# Nanobody mutations at the surface of a Fur family regulator

This site on a Fur family transcriptional regulator from an unclassified Algoriphagus mixes acidic, basic and nonpolar side chains across helices, loops and a strand. A binder must cover the nonpolar surface while leaving the nearby charges either paired or exposed to water.

Target sequence: MRNTPARRKILAVITNSDHILSYPEIKALIGEICSRVTIYRVLERLEQEGAIYKVAGVDGTFRFGSQSPKDNRNSYIHFSCNACRSVTKLNEDSVTINGPLMHQIHFSYLSITGLCPECRESQKI

Starting nanobody (VHH) sequence: EVQLVESGGGLVQPGGSLRLSCAASGYSIGGHVMGWYRQAPGKGREFVAAIVPRPDTGYADSVKGRFTISRDNSKNTVYLQMNSLRAEDTAVYYCAAAGPYDDDYEYWGQGTQVTVSS

Backbone model:
Amino acid sequence: MRNTPARRKILAVITNSDHILSYPEIKALIGEICSRVTIYRVLERLEQEGAIYKVAGVDGTFRFGSQSPKDNRNSYIHFSCNACRSVTKLNEDSVTINGPLMHQIHFSYLSITGLCPECRESQKI
Amino acid sequence: EVQLVESGGGLVQPGGSLRLSCAASGYSIGGHVMGWYRQAPGKGREFVAAIVPRPDTGYADSVKGRFTISRDNSKNTVYLQMNSLRAEDTAVYYCAAAGPYDDDYEYWGQGTQVTVSS
């Protein structure tokens, strides 16, 4: 795919985020540089190229995260905040599987929900 | 009744700075997409800046490096810090808040005038 201004901006906002971004968030962050159809086309191509990955949130909306060649891990842990609805990546070492596992794992994805640190703190007096 | 009220506009010389504020009522800004747009005389509204939850920000190329969007959830207020102002920044600046699905801006303020002139 050609490296258009739209492709560069969309990839940049996804790559620079510590969060897993939804379509509305991507649209807002890039401004009105291209149509809705163009944004979805770019996202589809970036996923096909392996530059980003797509996951479904607990609410059924899709979110997009960057996929780095340096990060050769096939395990992704996402945390979804019930209060602010942000989705963040957790370090894969944050969760371990205990007990014997007879399966050969090629890819894993785990979605965890609760309150993020900021929302948890705002609920204290 | 969602209301967005902009303030902080005014007359400033080129190279100067202004800080715009957008106070929201009837709407909690903390979990939503918020944005700033501007409209110069005879032109359509144009994108300036946006902030999403977990404060990723986006800017129009013409203002990047000079303008900073931020928010204070405890004051339910979004800010636009404008530095190194130029004559072409002269416009009415509008605060915008996303509707329930965060895919379109549904709520708009009345605007605040920014004039950059010698």
């Amino acid at each position: 795919m050609r490296n258009t201004p739209a492709r560069r901006k969309i990839l940049a906002v996804i790559t620079n985020s510590d969060h897993i971004l939804s379509y509305p968030e991507i649209k807002a962050l890039i401004g009105e540089i291209c149509s809705r159809v163009t944004i979805y086309r770019v996202l589809e191509r970036l996923e096909q190229e392996g530059a980003i990955y797509k996951v479904a949130g607990v609410d059924g909306t899709f979110r997009f995260g960057s996929q780095s060649p340096k990060d050769n891990r096939n395990s992704y842990i996402h945390f979804s905040c019930n209060a602010c609805r942000s989705v963040t990546k957790l370090n894969e070492d944050s969760v371990t599987i205990n007990g014997p596992l007879m399966h050969q794992i090629h890819f894993s994805y785990l979605s965890i929900t609760g309150l993020c640190p900021e929302c948890r703190e705002s609920q204290k007096i | 009744e969602v209301q967005l009220v902009e303030s902080g506009g005014g007359l400033v010389q080129p190279g100067g700075s202004l800080r715009l504020s957008c106070a929201a009522s009837g709407y909690s800004i903390g979990g939503h997409v918020m944005g700033w747009y501007r409209q110069a005389p005879g032109k359509g509204r144009e994108f300036v800046a946006a902030i999403v939850p977990r404060p990723d920000t986006g800017y129009a190329d013409s203002v990047k490096g000079r303008f900073t969007i931020s928010r204070d959830n405890s004051k339910n207020t979004v800010y636009l810090q404008m530095n190194s102002l130029r004559a072409e920044d002269t416009a009415v600046y509008y605060c915008a808040a996303a509707g329930p699905y965060d895919d379109d801006y549904e709520y708009w303020g009345q605007g605040t005038q920014v004039t950059v002139s010698s």

All structures and binding outcomes here are computer predictions, not measurements. Numbering is sequential along each chain, and residues belong to the nanobody unless marked as the target's.

1. Framework A50 rests against target A28, while R54 in CDR2 contacts target H19 and S86 and forms a salt bridge with target E118. Is the A50V+R54F variant predicted to bind more tightly than the starting design? No, far less tightly. No reliable pose emerges, so its contacts are unknown. Valine may crowd target A28, but either mutation could be responsible.

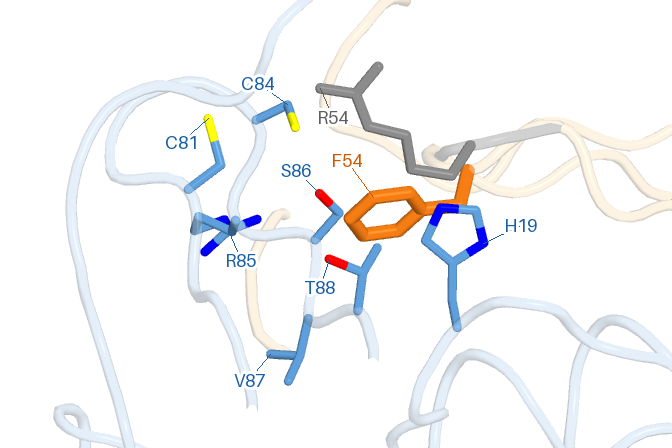
R54F near target H19, C84 and S86, with the old side chain gray, the new one orange and target residues blue. Here and below, any dashes link polar atoms that lie close in one sampled model; the text goes by what most predictions agree on, which may be fewer bonds.

2. G30 in CDR1 has no steady contact, and D103 in CDR3 touches target P24 and makes a backbone hydrogen bond with target K27. Does G30I+D103E compromise predicted binding? It doesn't; it strengthens it, and this variant becomes the running best. I30 meets target C84, and E103 forms a salt bridge with target R36. Added nonpolar surface and glutamate's longer reach may both help.

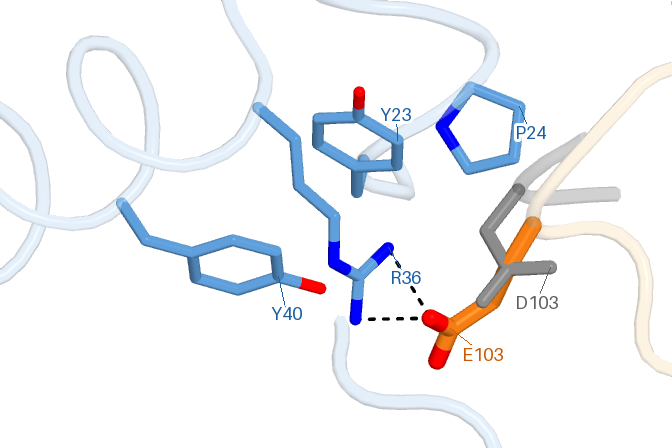
D103E with target Y23, P24, R36 and Y40.

3. T57 in CDR2 only grazes target L29, as D104 in CDR3 does target K27. What is the expected effect of T57D+D104E? It is expected to diminish binding. D57 still grazes target L29, and E104 just reaches target R36. Placing a charge beside leucine may be costly, though these faint contacts settle little.

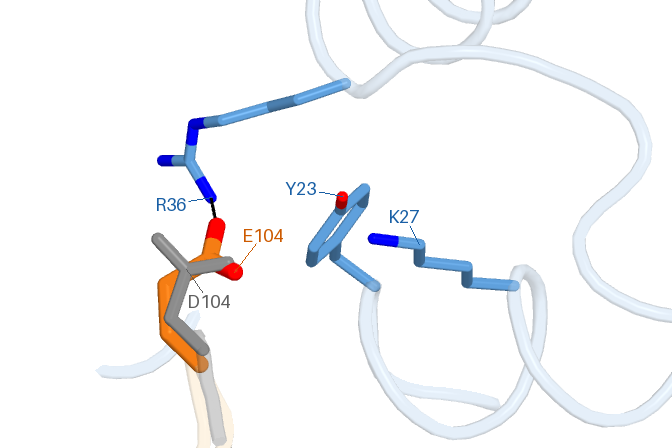
D104E with target Y23, K27 and R36.

4. V33 in CDR1 lies against target P24 and E25, and D56 in CDR2 against target L29. Would V33M+D56Y be a predicted gain or loss for binding? A loss. M33 touches target P24 and A28, and Y56 meets target S17. Elsewhere, F47 loses target E32 and P53 loses target E25, suggesting that the added bulk displaces neighbors.

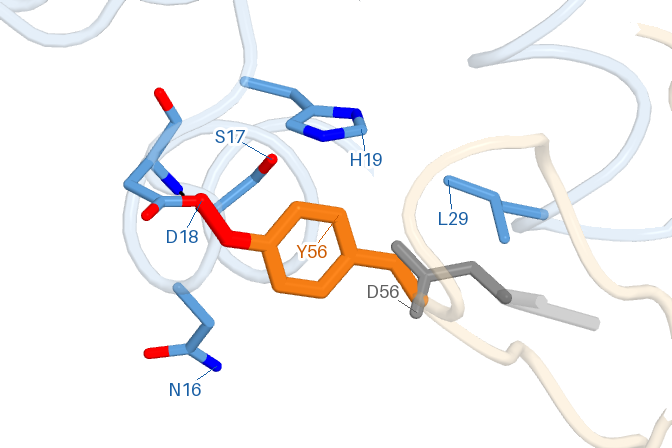
D56Y with target S17, H19 and L29.

5. Consider R54G, which removes the arginine that contacts target H19 and S86 and pairs with target E118. Does it raise, lower or preserve predicted binding? It raises it, and the mutation is kept. G54 only brushes target H19 and S86, but P55 now meets target H19, V33 shifts to target A28, and E103 gains a backbone hydrogen bond with target K27. Glycine may let the loop settle in a way that outweighs the lost salt bridge.

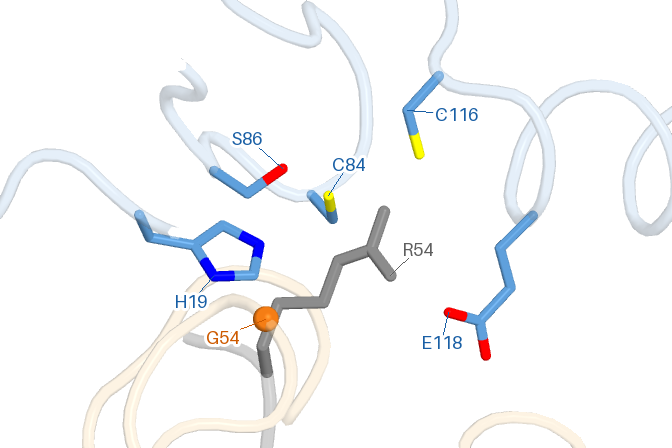
R54G with target H19, S86 and E118.

6. V52 in CDR2 sits against target E25 and L29. Is the V52I variant predicted to bind more tightly than the running best? No, less tightly. Isoleucine keeps both partners. D102 loses target P24, while V33 gains target E25 and E103 hydrogen-bonds to target Y40. These exchanges do not explain the result, though the space may simply fit valine better.

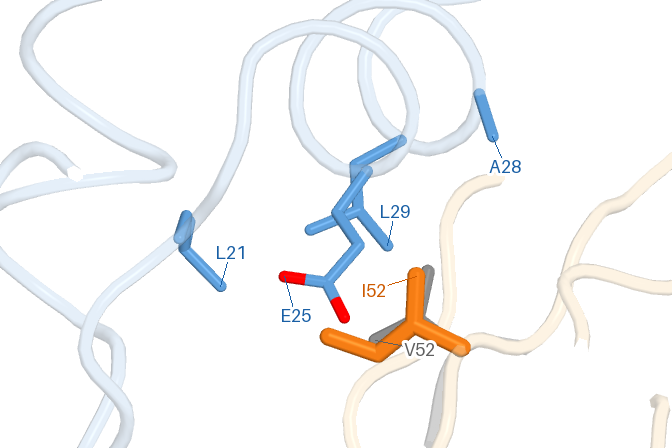
V52I with target L21, E25, A28 and L29.

7. P55 in CDR2 leans on target H19. Does P55Y compromise modelled binding? No, binding is about intact, and the running best stays as it is. Y55 finds no steady partner, while V33 gains target E25. The proline's contact therefore seems dispensable.

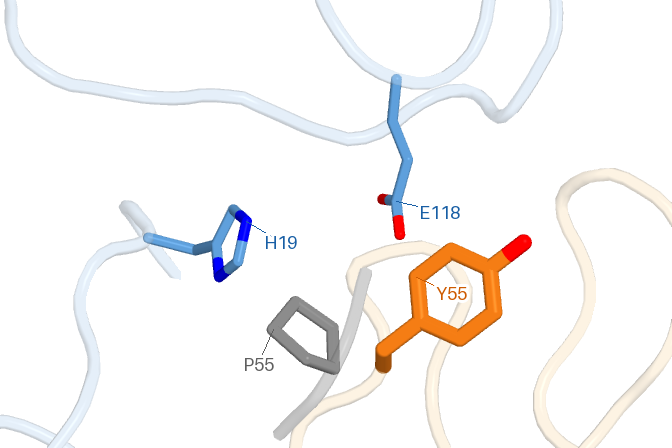
P55Y with target H19 and E118.

8. H32 in CDR1 has no steady partner, and P55 still touches target H19. What is the expected effect of H32F+P55G? It is expected to enhance binding, and both mutations are carried forward. Neither new residue holds a target contact, but Y101 in CDR3 gains a hydrogen bond to target R85. The benefit is probably indirect, through loop shape, and cannot be assigned to either mutation alone.

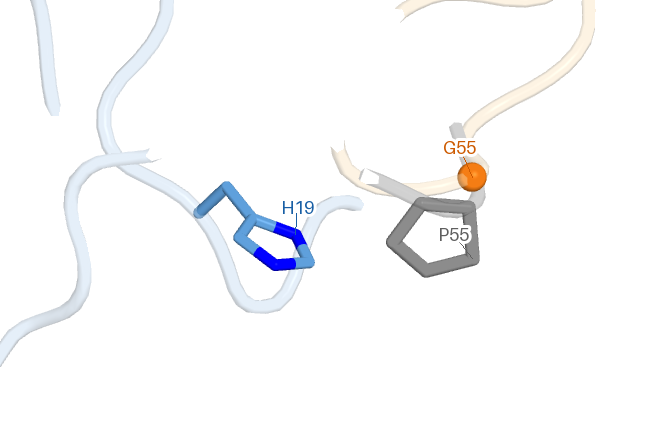
P55G with target H19.

9. G31 in CDR1 skims target A83 and C84, and P53 in CDR2 contacts target E25. Would G31A+P53A be a predicted gain or loss for binding? Neither one, so the pair is not kept. A31 lies against target C84 and R85, and A53 against target C84. The new contacts may merely offset the lost one.

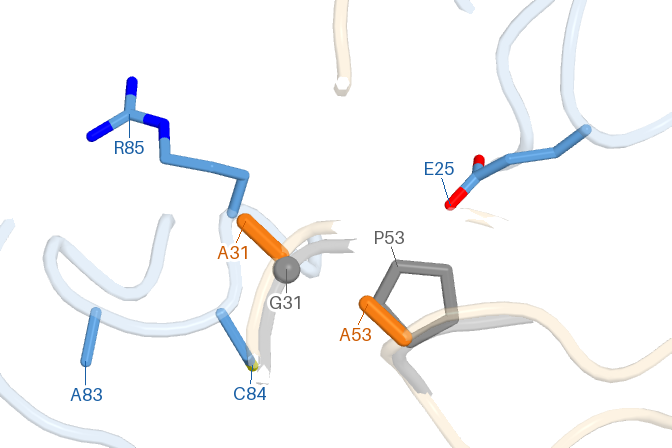
G31A+P53A with target E25, A83, C84 and R85.

10. Consider Y105G, at a CDR3 tyrosine that scarcely reaches target A28. Does it raise, lower or preserve predicted binding? It lowers it. G105 has no steady contact, and target K27 loses both its backbone hydrogen bond with E103 and its salt bridge with D104. The tyrosine probably braces the loop that presents those residues.

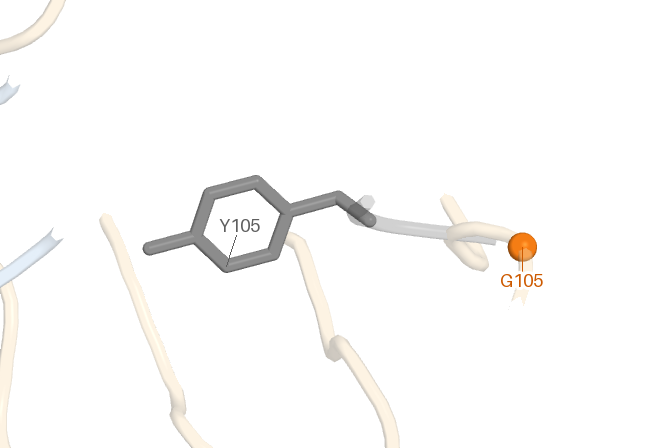
Y105G, with no target residue close enough to be drawn.

11. G58 in CDR2 lightly touches target L29, and Y101 lies against target R85 and hydrogen-bonds to it. Is the G58E+Y101L variant predicted to bind more tightly than the running best? No, less tightly. E58 forms a salt bridge with target K9 and contacts target L29, but L101 moves to target T61 and D56 loses target S17. Leaving target R85 without this polar partner may outweigh the new bridge, although neither mutation is tested alone.

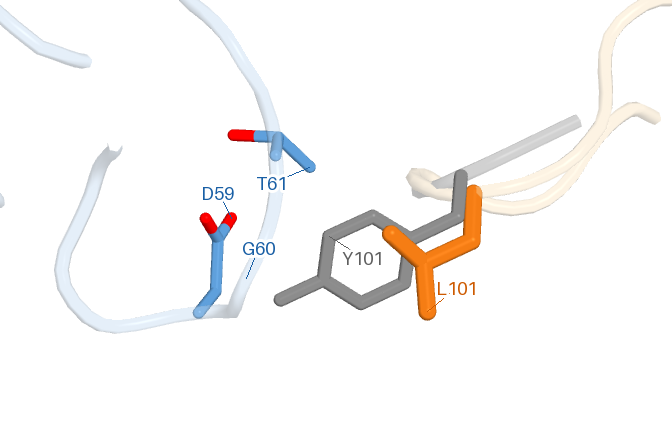
Y101L with target D59, G60 and T61.

12. G31 skims target A83 and C84, and A50 rests on target A28. Does G31P+A50S compromise predicted binding? No, it stays about the same, and the running best is unchanged. P31 contacts target C84, while S50 stays against target A28 and hydrogen-bonds to its backbone. Serine seems small enough to fit, but its new bond may only repay the cost of shedding water.

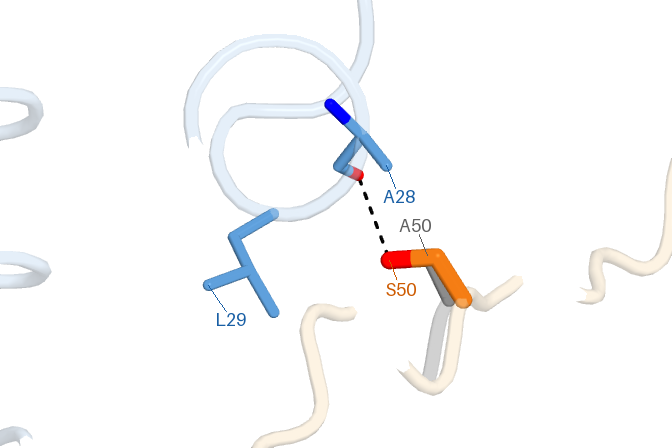
A50S with target A28 and L29.

13. In the running best, D104 forms a salt bridge with target K27. What is the expected effect of D104E alone? It is expected to have essentially no effect on binding, so aspartate stays. E104 keeps the bridge, suggesting that charge matters more than length here. This also points toward T57D as the problem in variant 3, although the surrounding design has since changed.

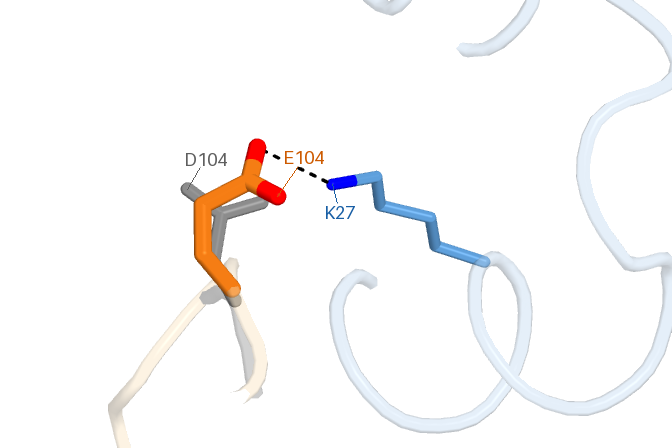
D104E with target K27.

14. P53 sits against target E25. Would P53R be a predicted gain or loss for binding? A loss. Rather than pairing with that glutamate, R53 contacts target C84, R85 and S86 and hydrogen-bonds to the backbone of target C84. Since alanine is tolerated in variant 9, bulk or positive charge beside target R85 is a likelier cause than the loss of proline.

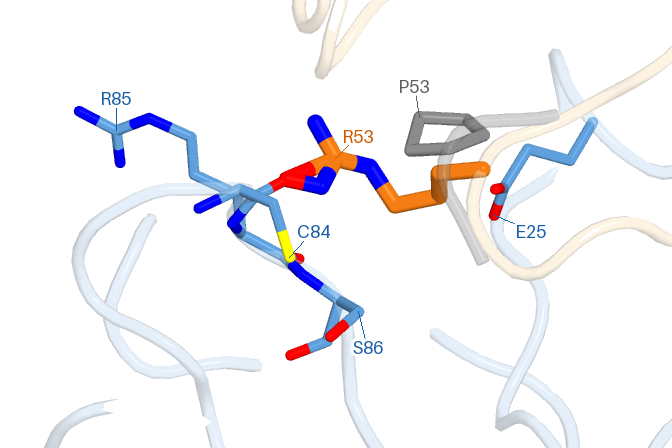
P53R with target E25, C84, R85 and S86.

15. Consider A50Y+Y101R, which replaces the alanine against target A28 and the tyrosine hydrogen-bonded to target R85. Does it raise, lower or preserve predicted binding? It lowers it sharply. The complex cannot be placed with confidence, so any explanation is tentative. Y50 may collide with the target helix, and R101 may repel target R85.

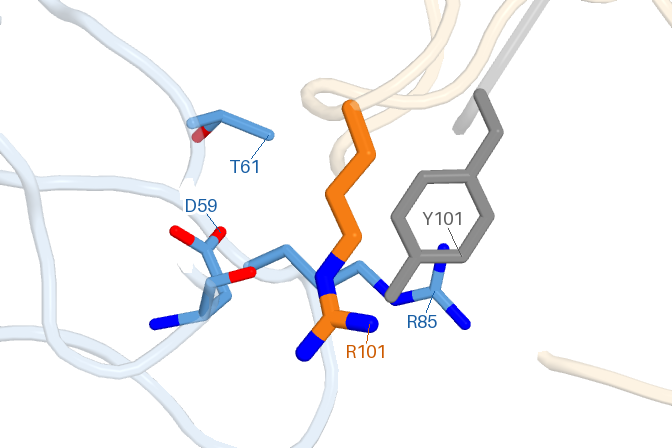
Y101R with target D59, T61 and R85.

16. T57 grazes target L29, and Y101 hydrogen-bonds to target R85 while lying against it. Is the T57V+Y101D variant predicted to bind more tightly than the running best? No, about as tightly, and it is not adopted. V57 remains at the edge of target L29, and D101 forms a salt bridge with target R85. One polar interaction apparently substitutes for another.

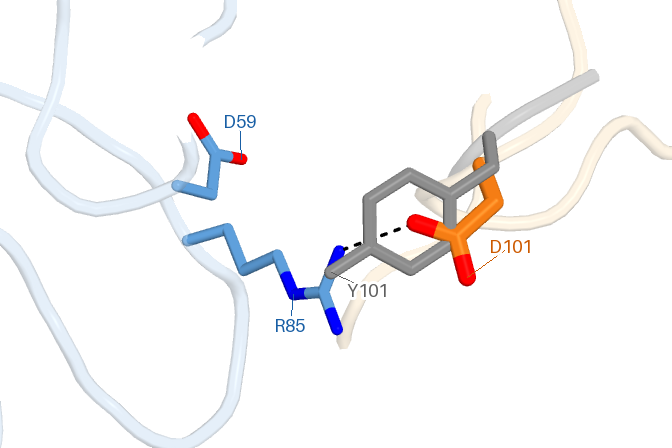
Y101D with target D59 and R85.

The best design overall is variant 8, which carries G30I+H32F+R54G+P55G+D103E. It is predicted to bind far better than the starting nanobody, and its interface is modelled with confidence.

Final sequence: EVQLVESGGGLVQPGGSLRLSCAASGYSIIGFVMGWYRQAPGKGREFVAAIVPGGDTGYADSVKGRFTISRDNSKNTVYLQMNSLRAEDTAVYYCAAAGPYDEDYEYWGQGTQVTVSS

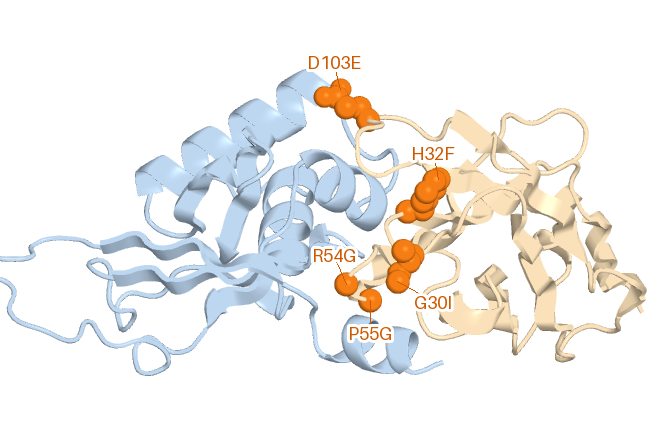
The final complex, with the target pale blue, the binder pale orange and the side chains that differ from the start as orange spheres.

The predictions favor compact side chains against the target helix bearing E25, A28 and L29, supplied by the binder's A50, V52 and P53. Polar partners surround this patch: E103 for target R36, an acid at 104 for target K27, and tyrosine or aspartate at 101 for target R85. Framework Y37 and D61, never varied, engage target E32 and K9, and D56 hydrogen-bonds to target S17. Nonpolar I30 covers target C84 and C119.

The predictions also favor residues that seem to shape the loops: glycine at 54, F32 together with G55, and tyrosine at 105. They disfavor isoleucine at 52, arginine at 53 and glycine at 105. On the weaker evidence of paired mutations, they also argue against valine or tyrosine at 50, added bulk at 33 and 56, aspartate at 57, and leucine or arginine at 101.